# Antibody variants against region 4 of Sigma-70

Region 4 of Sigma-70 from Mycoplasmatota posed a problem of mixed chemistry. The site was rich in glutamate and aspartate, interspersed with aliphatic and aromatic side chains, so an antibody had to cover nonpolar surface while compensating the carboxylates for the water it displaced. All structures here were predicted, and every verdict on binding was computed from their interfaces rather than measured.

Target sequence: MNKDIKDIENREHLLELFDKFNSFLTQTQKQAFQLYFIEDLSYSEVANITATTRSGAYDSVNKAIKKLLDIEAKMQ

Starting antibody Fv: VH: QVQLVQSGAEVKKPGASVKVSCKASGYTFTRTKMHWVRQAPGQGLEWMGRITLRYNVIKYAPRLQDRVTMTRDTSTSTVYMELSSLRSEDTAVYYCARERNYGHQYFDYWGQGTTVTVSS VL: DVVMTQSPLSLPVTLGQPASISCKSSQSLEDDYTPTRFNWFQQRPGQSPRRLIYEVSKRASGVPDRFSGSGSGTDFTLKISRVEAEDVGVYYCMQAKYHPHTFGQGTRLEIK

Here is the predicted structure of the unmutated complex.
């Protein structure tokens, strides 16, 4: 599968999971996902807005992603 | 096939407003973002702003934020850009340009451009 | 705002010879966790711009392999290995790591 096509499908899938399951995320996880994926901010921009480090912004986004994927796995 | 078709050329007087449309076809409209970029005669490209089509989240270039409004109509797959309080320096070709929601694939398709002329 | 500075602004080239365009950003565009959001666009006379290069070095679909991109940090380069008549136009770099997104001033490539 072409990498660009697979990457597009993965991101659209995460947005669909967020639309369905964002109520299960903590406020911090929800904010990180919104800023990065919906507001289209870079990790540097997320860090600046949230007064955190770039690695902290990255960690928060990944925790949100993992939570959404864990919820999906439990529903199957 | 992806197409972005813009509304026709406009001639306006200073102080008026202009609203340019960009109709998308050939793909899932709400899975993308739409940007507006303008180009004054003989000049370079200036990013004006972007609207996310799933969430209606908008970010404007700070230089224009007081005068530009972007909206969308998902039922017609159309994005609009309105620029108010027009001045002669707003004379330009205005482009819509697509971004896919993933991979930050910026401006993989562009509209044909809409010439806006502001004459005193 | 991140300032993108291209050089040269005017680039006369003999057909079949190589061309090189430099673009420098006022801030680093590196992001340890994502690909660099740096692009090159081509605008032929009388046409809309088209994407040539994304993520610094990846050619867009339909772009000939004589076009290549490279660079990192604040310094980026577009190269055309053998200029053809159809390559006449203006070339723009663009960063999308920061809002507002910003373009370079453009480099006008002409056949001399």
């Amino acid at each position: 599968m072409n990498k660009d096509i697979k990457d597009i499908e993965n991101r659209e899938h995460l947005l669909e999971l967020f639309d369905k399951f964002n109520s299960f995320l903590t406020q911090t996880q929800k904010q990180a996902f919104q800023l990065y994926f919906i507001e289209d901010l870079s990790y540097s921009e997320v860090a600046n807005i949230t007064a955190t480090t770039r690695s902290g912004a990255y960690d928060s986004v990944n925790k949100a992603i993992k939570k959404l994927l864990d919820i999906e796995a439990k529903m199957q | 096939q992806v197409q972005l078709v813009q509304s026709g050329a406009e001639v306006k007087k200073p102080g008026a407003s202009v609203k340019v449309s960009c109709k998308a076809s050939g793909y899932t409209f709400t899975r993308t973002k739409m940007h507006w970029v303008r180009q004054a005669p003989g000049q370079g490209l200036e990013w004006m702003g972007r609207i996310t089509l799933r969430y209606n989240v908008i970010k404007y270039a700070p230089r224009l934020q007081d005068r530009v409004t972007m909206t969308r109509d998902t039922s017609t797959s159309t994005v609009y850009m309105e620029l108010s309080s027009l001045r002669s320096e707003d004379t330009a070709v205005y482009y819509c340009a697509r971004e896919r929601n993933y991979g930050h694939q910026y401006f993989d398709y562009w509209g044909q451009g809409t010439t806006v002329t502001v004459s005193s | 705002d991140v300032v993108m500075t291209q050089s040269p602004l005017s680039l006369p080239v003999t057909l079949g010879q190589p061309a090189s365009i430099s673009c420098k950003s006022s801030q680093s565009l590196e992001d340890d966790y994502t690909p660099t959001r740096f692009n090159w666009f081509q605008q032929r006379p009388g046409q809309s711009p088209r994407r040539l290069i994304y993520e610094v070095s990846k050619r867009a679909s339909g772009v000939p392999d004589r076009f290549s991109g490279s660079g990192s940090g604040t310094d980026f380069t577009l190269k055309i290995s053998r200029v053809e008549a159809e390559d006449v136009g203006v070339y723009y770099c663009m960063q999308a790591k920061y809002h507002p997104h910003t373009f370079g001033q453009g480099t006008r490539l002409e056949i001399k």

Residues were numbered sequentially along each chain. Initially, the heavy chain faced the target helix spanning Ile8 to Asp19 and the region around Asp40, while the light chain covered target Leu41 to Glu45, Ser55 and Tyr58. Each variant was made from, and compared with, the best design so far, termed the template.

1. Heavy-chain Arg54→His left the modelled interaction essentially unchanged. In CDR-H2, the arginine had formed salt bridges with target Glu12 and Asp19 and rested against Leu15, whereas histidine only hydrogen-bonded to Asp19. New contacts elsewhere, with target Glu39 and Asp40, may have offset the loss. The starting design remained the template.

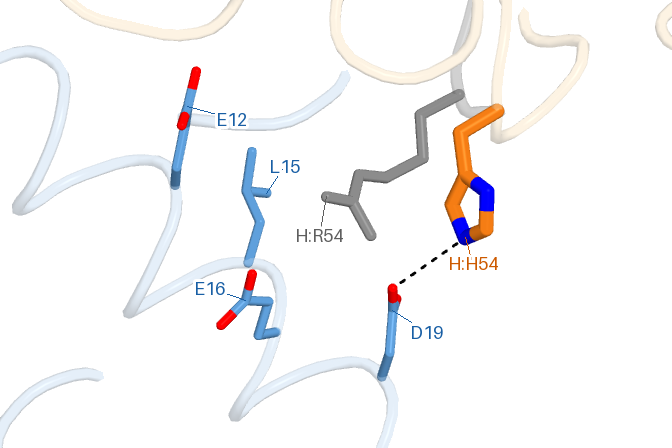
Heavy-chain Arg54→His, with the old side chain in gray, the new one in orange, and target Glu12, Leu15, Glu16 and Asp19 in blue. Each close-up shows one of several predicted models, with close polar atoms joined by dashes; only those that persist from model to model count as bonds in the text.

2. Light-chain Tyr33→Phe matched the template in silico and was not adopted. The CDR-L1 ring still lay against target Tyr43, Ser55 and Tyr58, and now also met target Arg54. The hydroxyl therefore appeared dispensable.

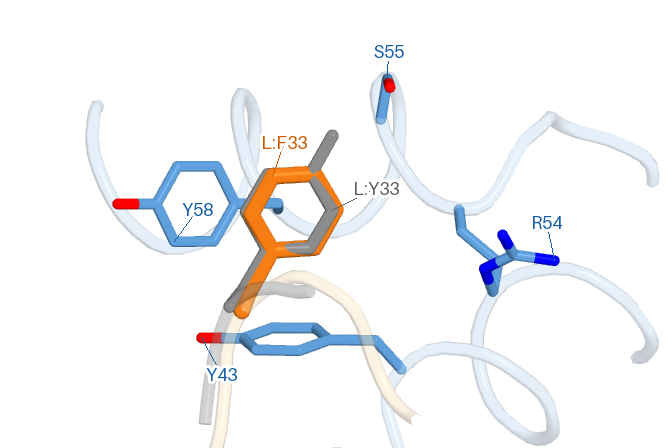
Light-chain Tyr33→Phe beside target Tyr43, Arg54, Ser55 and Tyr58.

3. With heavy-chain Tyr55→Ala, the modelled interaction became far weaker. This CDR-H2 tyrosine had covered target Leu15, Ile38 and Asp19 while hydrogen-bonding to the aspartate, suiting both the nonpolar and the acidic character of the patch. A methyl group presumably could not fill that role, although the variant could not be placed reliably on the target. Tyrosine was retained.

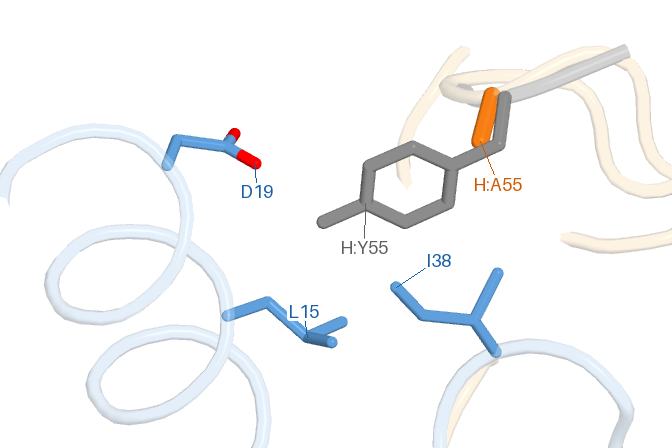
Heavy-chain Tyr55→Ala, overlaid on the template's pose, with target Leu15, Asp19 and Ile38.

4. Combining heavy-chain Tyr102→Phe with light-chain Tyr98→Phe made no appreciable difference in silico. The CDR-H3 phenylalanine left target Ile8 but stayed against Arg11, adding a backbone hydrogen bond, while the CDR-L3 phenylalanine kept target Glu45 and lost Ser44. Polar contacts with target Asp40 appeared elsewhere. Neither hydroxyl seemed essential, and the template stood.

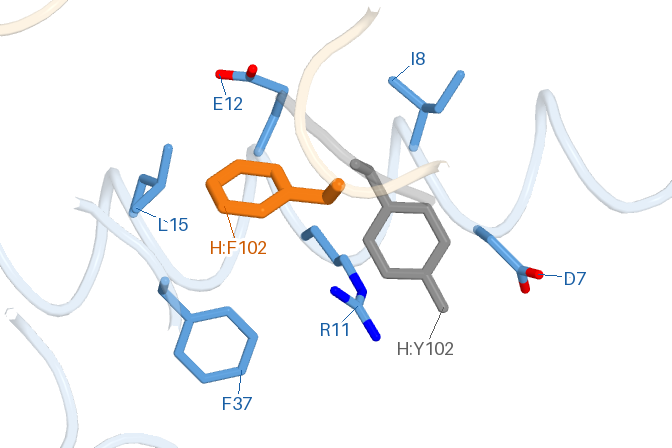
Heavy-chain Tyr102→Phe near target Ile8, Arg11 and their neighbours.

5. The variant carrying heavy-chain Thr52→Asn and Tyr102→Ser outperformed the template in silico. In CDR-H2, threonine had only grazed target Ile38, whereas the longer asparagine hydrogen-bonded to its backbone. Serine kept contact with target Ile8 but not Arg11, and light-chain Tyr33 reached target Arg54. The new hydrogen bond was a plausible cause, but the edits were not tested separately. Both were carried forward.

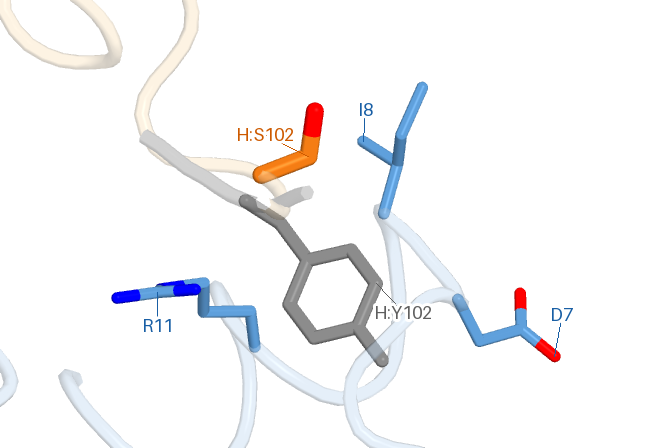
Heavy-chain Tyr102→Ser with target Asp7, Ile8 and Arg11.

6. Heavy-chain Arg31→Tyr underperformed in silico and was set aside. Either CDR-H1 side chain lay against target Glu12, and heavy-chain His104 even gained a hydrogen bond to target Asp40, so the contacts did not explain the decline. A rigid, bulky ring may have been poorly suited to this acidic stretch of helix.

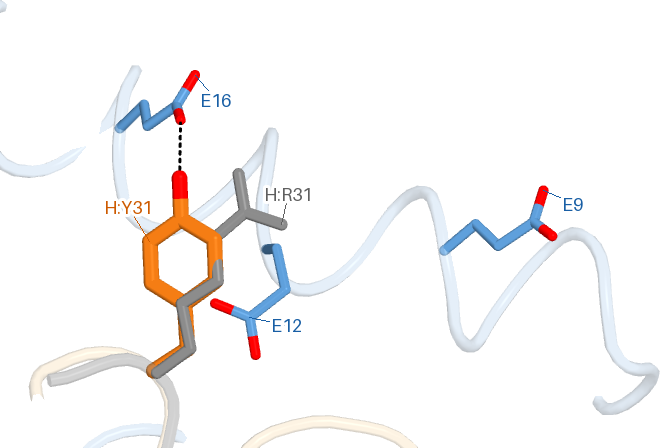
Heavy-chain Arg31→Tyr facing target Glu9, Glu12 and Glu16.

7. When heavy-chain Arg31→Tyr was paired with heavy-chain Asn101→Tyr, the modelled interaction weakened. The first position still touched target Glu12. At the second, in CDR-H3, asparagine had made a backbone hydrogen bond to target Arg11 and a hydrogen bond to Glu12, but tyrosine found no lasting partner. Because the first edit was unfavorable alone, the cost of the second remained uncertain. Neither was kept.

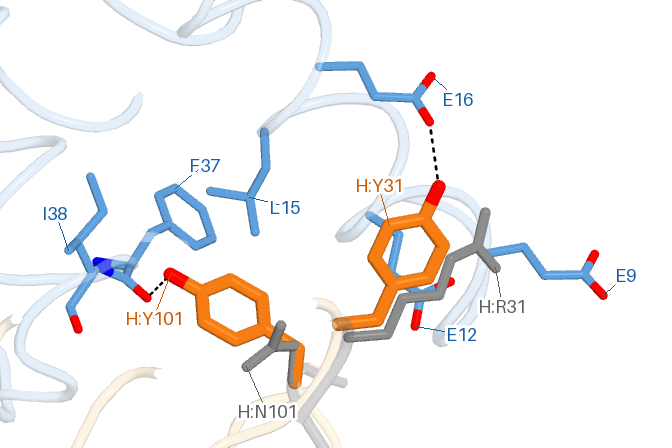
Heavy-chain Arg31→Tyr and Asn101→Tyr near target Glu12, Leu15, Glu16 and Phe37.

8. Heavy-chain Glu99→Gln outperformed the template in silico by a wide margin. The CDR-H3 glutamate had held a negative charge close to target Asp40. Glutamine, similar in size but neutral, hydrogen-bonded to that carboxylate, and heavy-chain Tyr106 settled against it as well. Exchanging repulsion for a hydrogen bond most likely explained the gain, and the edit entered the template.

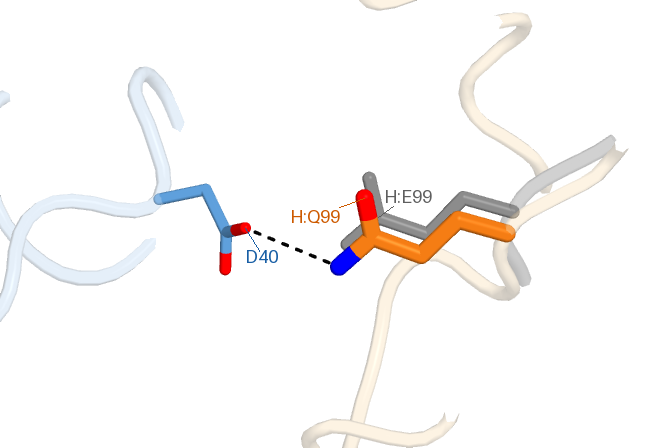
Heavy-chain Glu99→Gln opposite target Asp40.

9. Heavy-chain Arg100→Pro together with light-chain Tyr33→His performed on a par with the template in silico. Proline gave up the arginine's contact with target Ile8, and histidine retained target Tyr58 but not Tyr43 or Ser55. New hydrogen bonds may have compensated, from light-chain Asp31 to the target Tyr43 backbone and from light-chain Asp31 and Lys97 to target Ser44. The template was unchanged.

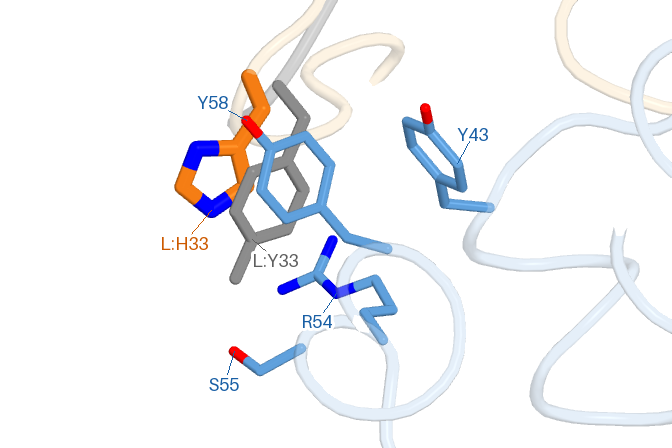
Light-chain Tyr33→His with target Tyr43, Arg54, Ser55 and Tyr58.

10. Heavy-chain Arg50→Lys and Arg54→Tyr made the modelled interaction much weaker, and both were discarded. Lysine preserved the hydrogen bond to the target Glu39 backbone and the salt bridge with Asp40. Tyrosine touched and hydrogen-bonded to target Asp19 but could form no salt bridges, and both it and heavy-chain Tyr55 were out of contact with target Leu15. Since histidine had been tolerated here, disturbed packing seemed likelier than charge loss alone, though neither edit was isolated.

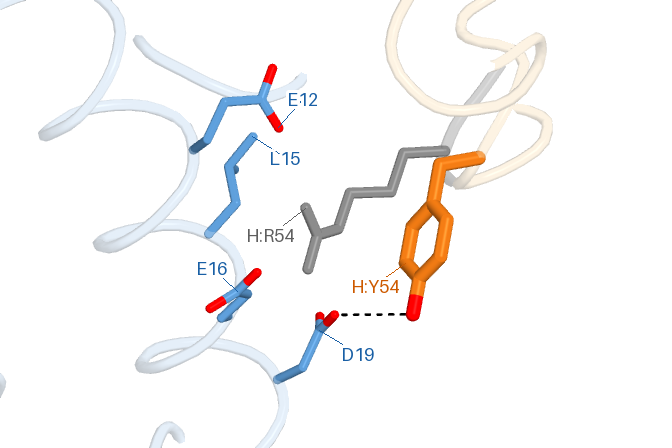
Heavy-chain Arg54→Tyr alongside target Glu12, Leu15, Glu16 and Asp19.

11. After heavy-chain Arg31→Lys and Arg100→Glu, the modelled interaction held steady. Lysine took over the contact with target Glu12, while glutamate only brushed target Ile8. Tolerance of this charge reversal suggested that the cost of an acid depended on its immediate neighbours. Neither edit was carried forward.

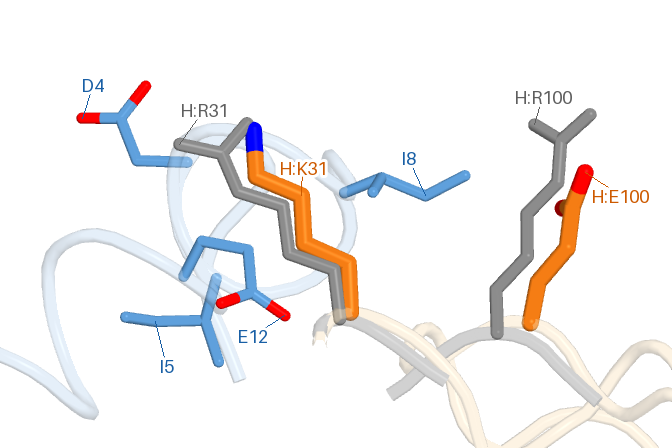
Heavy-chain Arg31→Lys and Arg100→Glu with target Asp4, Ile5, Ile8 and Glu12.

12. Heavy-chain Ser102→Leu was roughly neutral in silico. Leucine leaned on target Arg11, whereas serine had touched Ile8. The added nonpolar bulk apparently just traded one contact for another, and serine stayed.

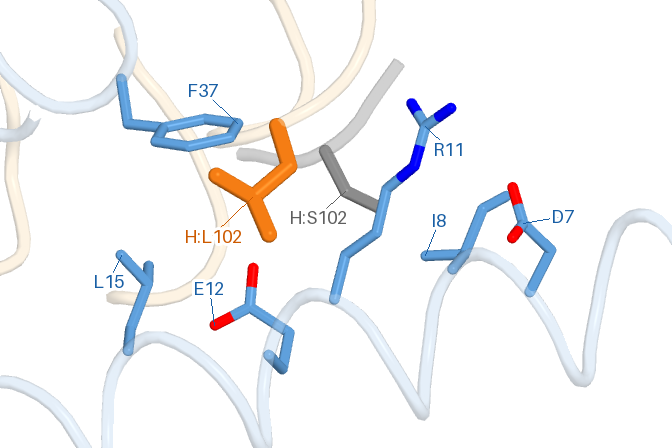
Heavy-chain Ser102→Leu near target Ile8, Arg11 and surrounding residues.

13. Light-chain Tyr33→Phe, repeated on the current template, again left the modelled interaction much as it was. The ring kept target Tyr43, Ser55 and Tyr58 and added target Arg54, while light-chain Lys97 hydrogen-bonded to target Ser44. The hydroxyl still seemed to matter little, and the edit was not retained.

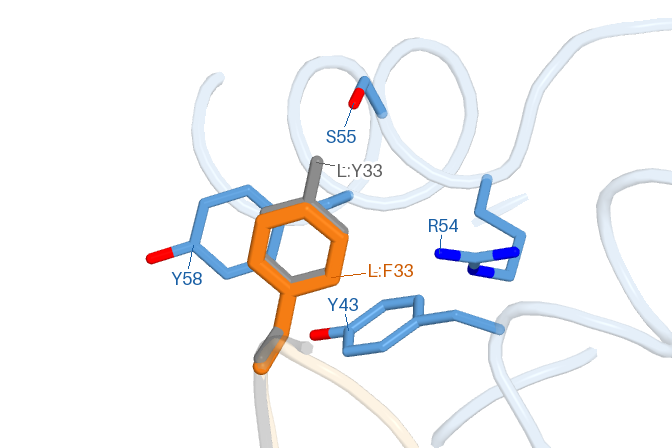
Light-chain Tyr33→Phe among target Tyr43, Arg54, Ser55 and Tyr58.

14. The variant with heavy-chain Arg31→Gly and Arg50→Gly was level with the template in silico and did not replace it. The first glycine scarcely reached target Glu12, and the second lost the bonds to the target Glu39 backbone and Asp40. A new salt bridge between heavy-chain Lys59 and target Glu39 may have made up part of the difference. Neither arginine appeared indispensable.

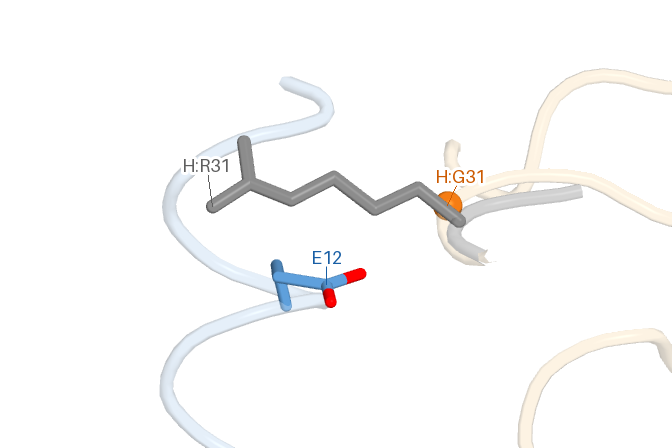
Heavy-chain Arg31→Gly next to target Glu12.

15. With light-chain Thr34→Glu and Lys97→Tyr, the modelled interaction grew stronger, and both edits joined the template. In CDR-L1, glutamate maintained the contact with target Tyr43 and added a hydrogen bond to Tyr36. In CDR-L3, tyrosine preserved the backbone hydrogen bond to target Ser42, lay across Ser42 and Ser44, and hydrogen-bonded to the latter. Light-chain Asp31 also gained packing and a salt bridge with target Arg54. This hydroxyl-rich, locally basic region plausibly suited acidic partners.

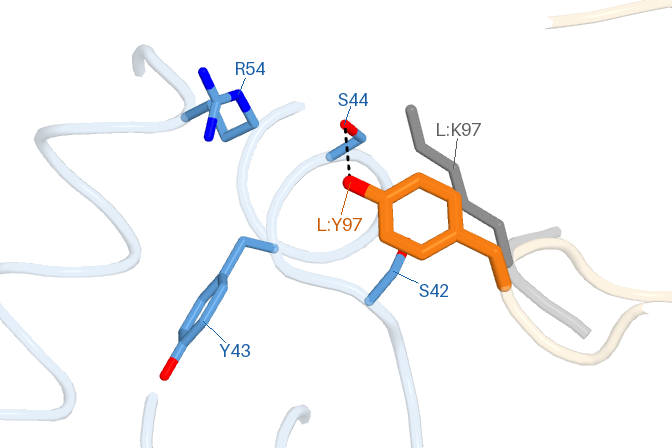
Light-chain Lys97→Tyr beside target Ser42, Tyr43, Ser44 and Arg54.

16. The reversion light-chain Tyr97→Lys produced no clear change in silico, so tyrosine remained. Lysine kept only the backbone hydrogen bond to target Ser42, and light-chain Tyr98 took up contact with target Ser44. Heavy-chain Arg50 lost its salt bridge with target Asp40, and light-chain Asp31 its packing against target Arg54. The result suggested that light-chain Glu34 supplied most of the preceding gain.

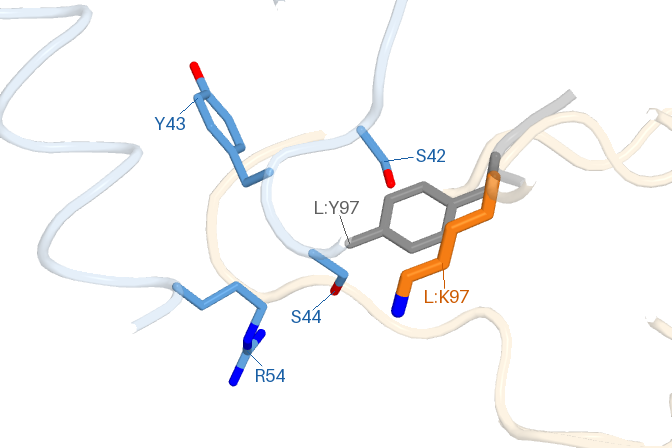
Light-chain Tyr97→Lys beside target Ser42, Tyr43, Ser44 and Arg54.

The best design overall was variant 15, which combined heavy-chain Thr52→Asn, Glu99→Gln and Tyr102→Ser with light-chain Thr34→Glu and Lys97→Tyr. It far outperformed the starting design in silico, and its interface was predicted with confidence.

Final sequence: VH: QVQLVQSGAEVKKPGASVKVSCKASGYTFTRTKMHWVRQAPGQGLEWMGRINLRYNVIKYAPRLQDRVTMTRDTSTSTVYMELSSLRSEDTAVYYCARQRNSGHQYFDYWGQGTTVTVSS VL: DVVMTQSPLSLPVTLGQPASISCKSSQSLEDDYEPTRFNWFQQRPGQSPRRLIYEVSKRASGVPDRFSGSGSGTDFTLKISRVEAEDVGVYYCMQAYYHPHTFGQGTRLEIK

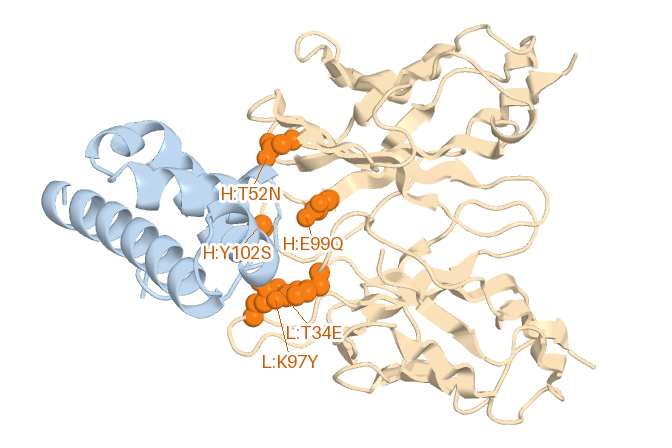
The whole final complex, with the target in pale blue, the antibody in pale orange and the side chains that differ from the start as orange spheres.

Taken together, the predictions most clearly favored a neutral hydrogen-bond donor, glutamine, at heavy-chain position 99 opposite target Asp40, and a tyrosine at heavy-chain position 55 spanning target Leu15, Asp19 and Ile38. Less directly, they favored glutamate at light-chain position 34 near target Tyr36, and the pairing of heavy-chain Asn52, which reached the target Ile38 backbone, with heavy-chain Ser102. Heavy-chain positions 100 and 102 and light-chain position 97 tolerated varied chemistry, and light-chain positions 33 and 98 accepted the other aromatic rings tried. The predictions argued against an acid beside target Asp40, truncation of heavy-chain Tyr55, tyrosine at heavy-chain position 31, and heavy-chain Lys50 combined with Tyr54. Despite the acidity of the site, they favored well-placed hydrogen bonds and intact packing more consistently than positive charge.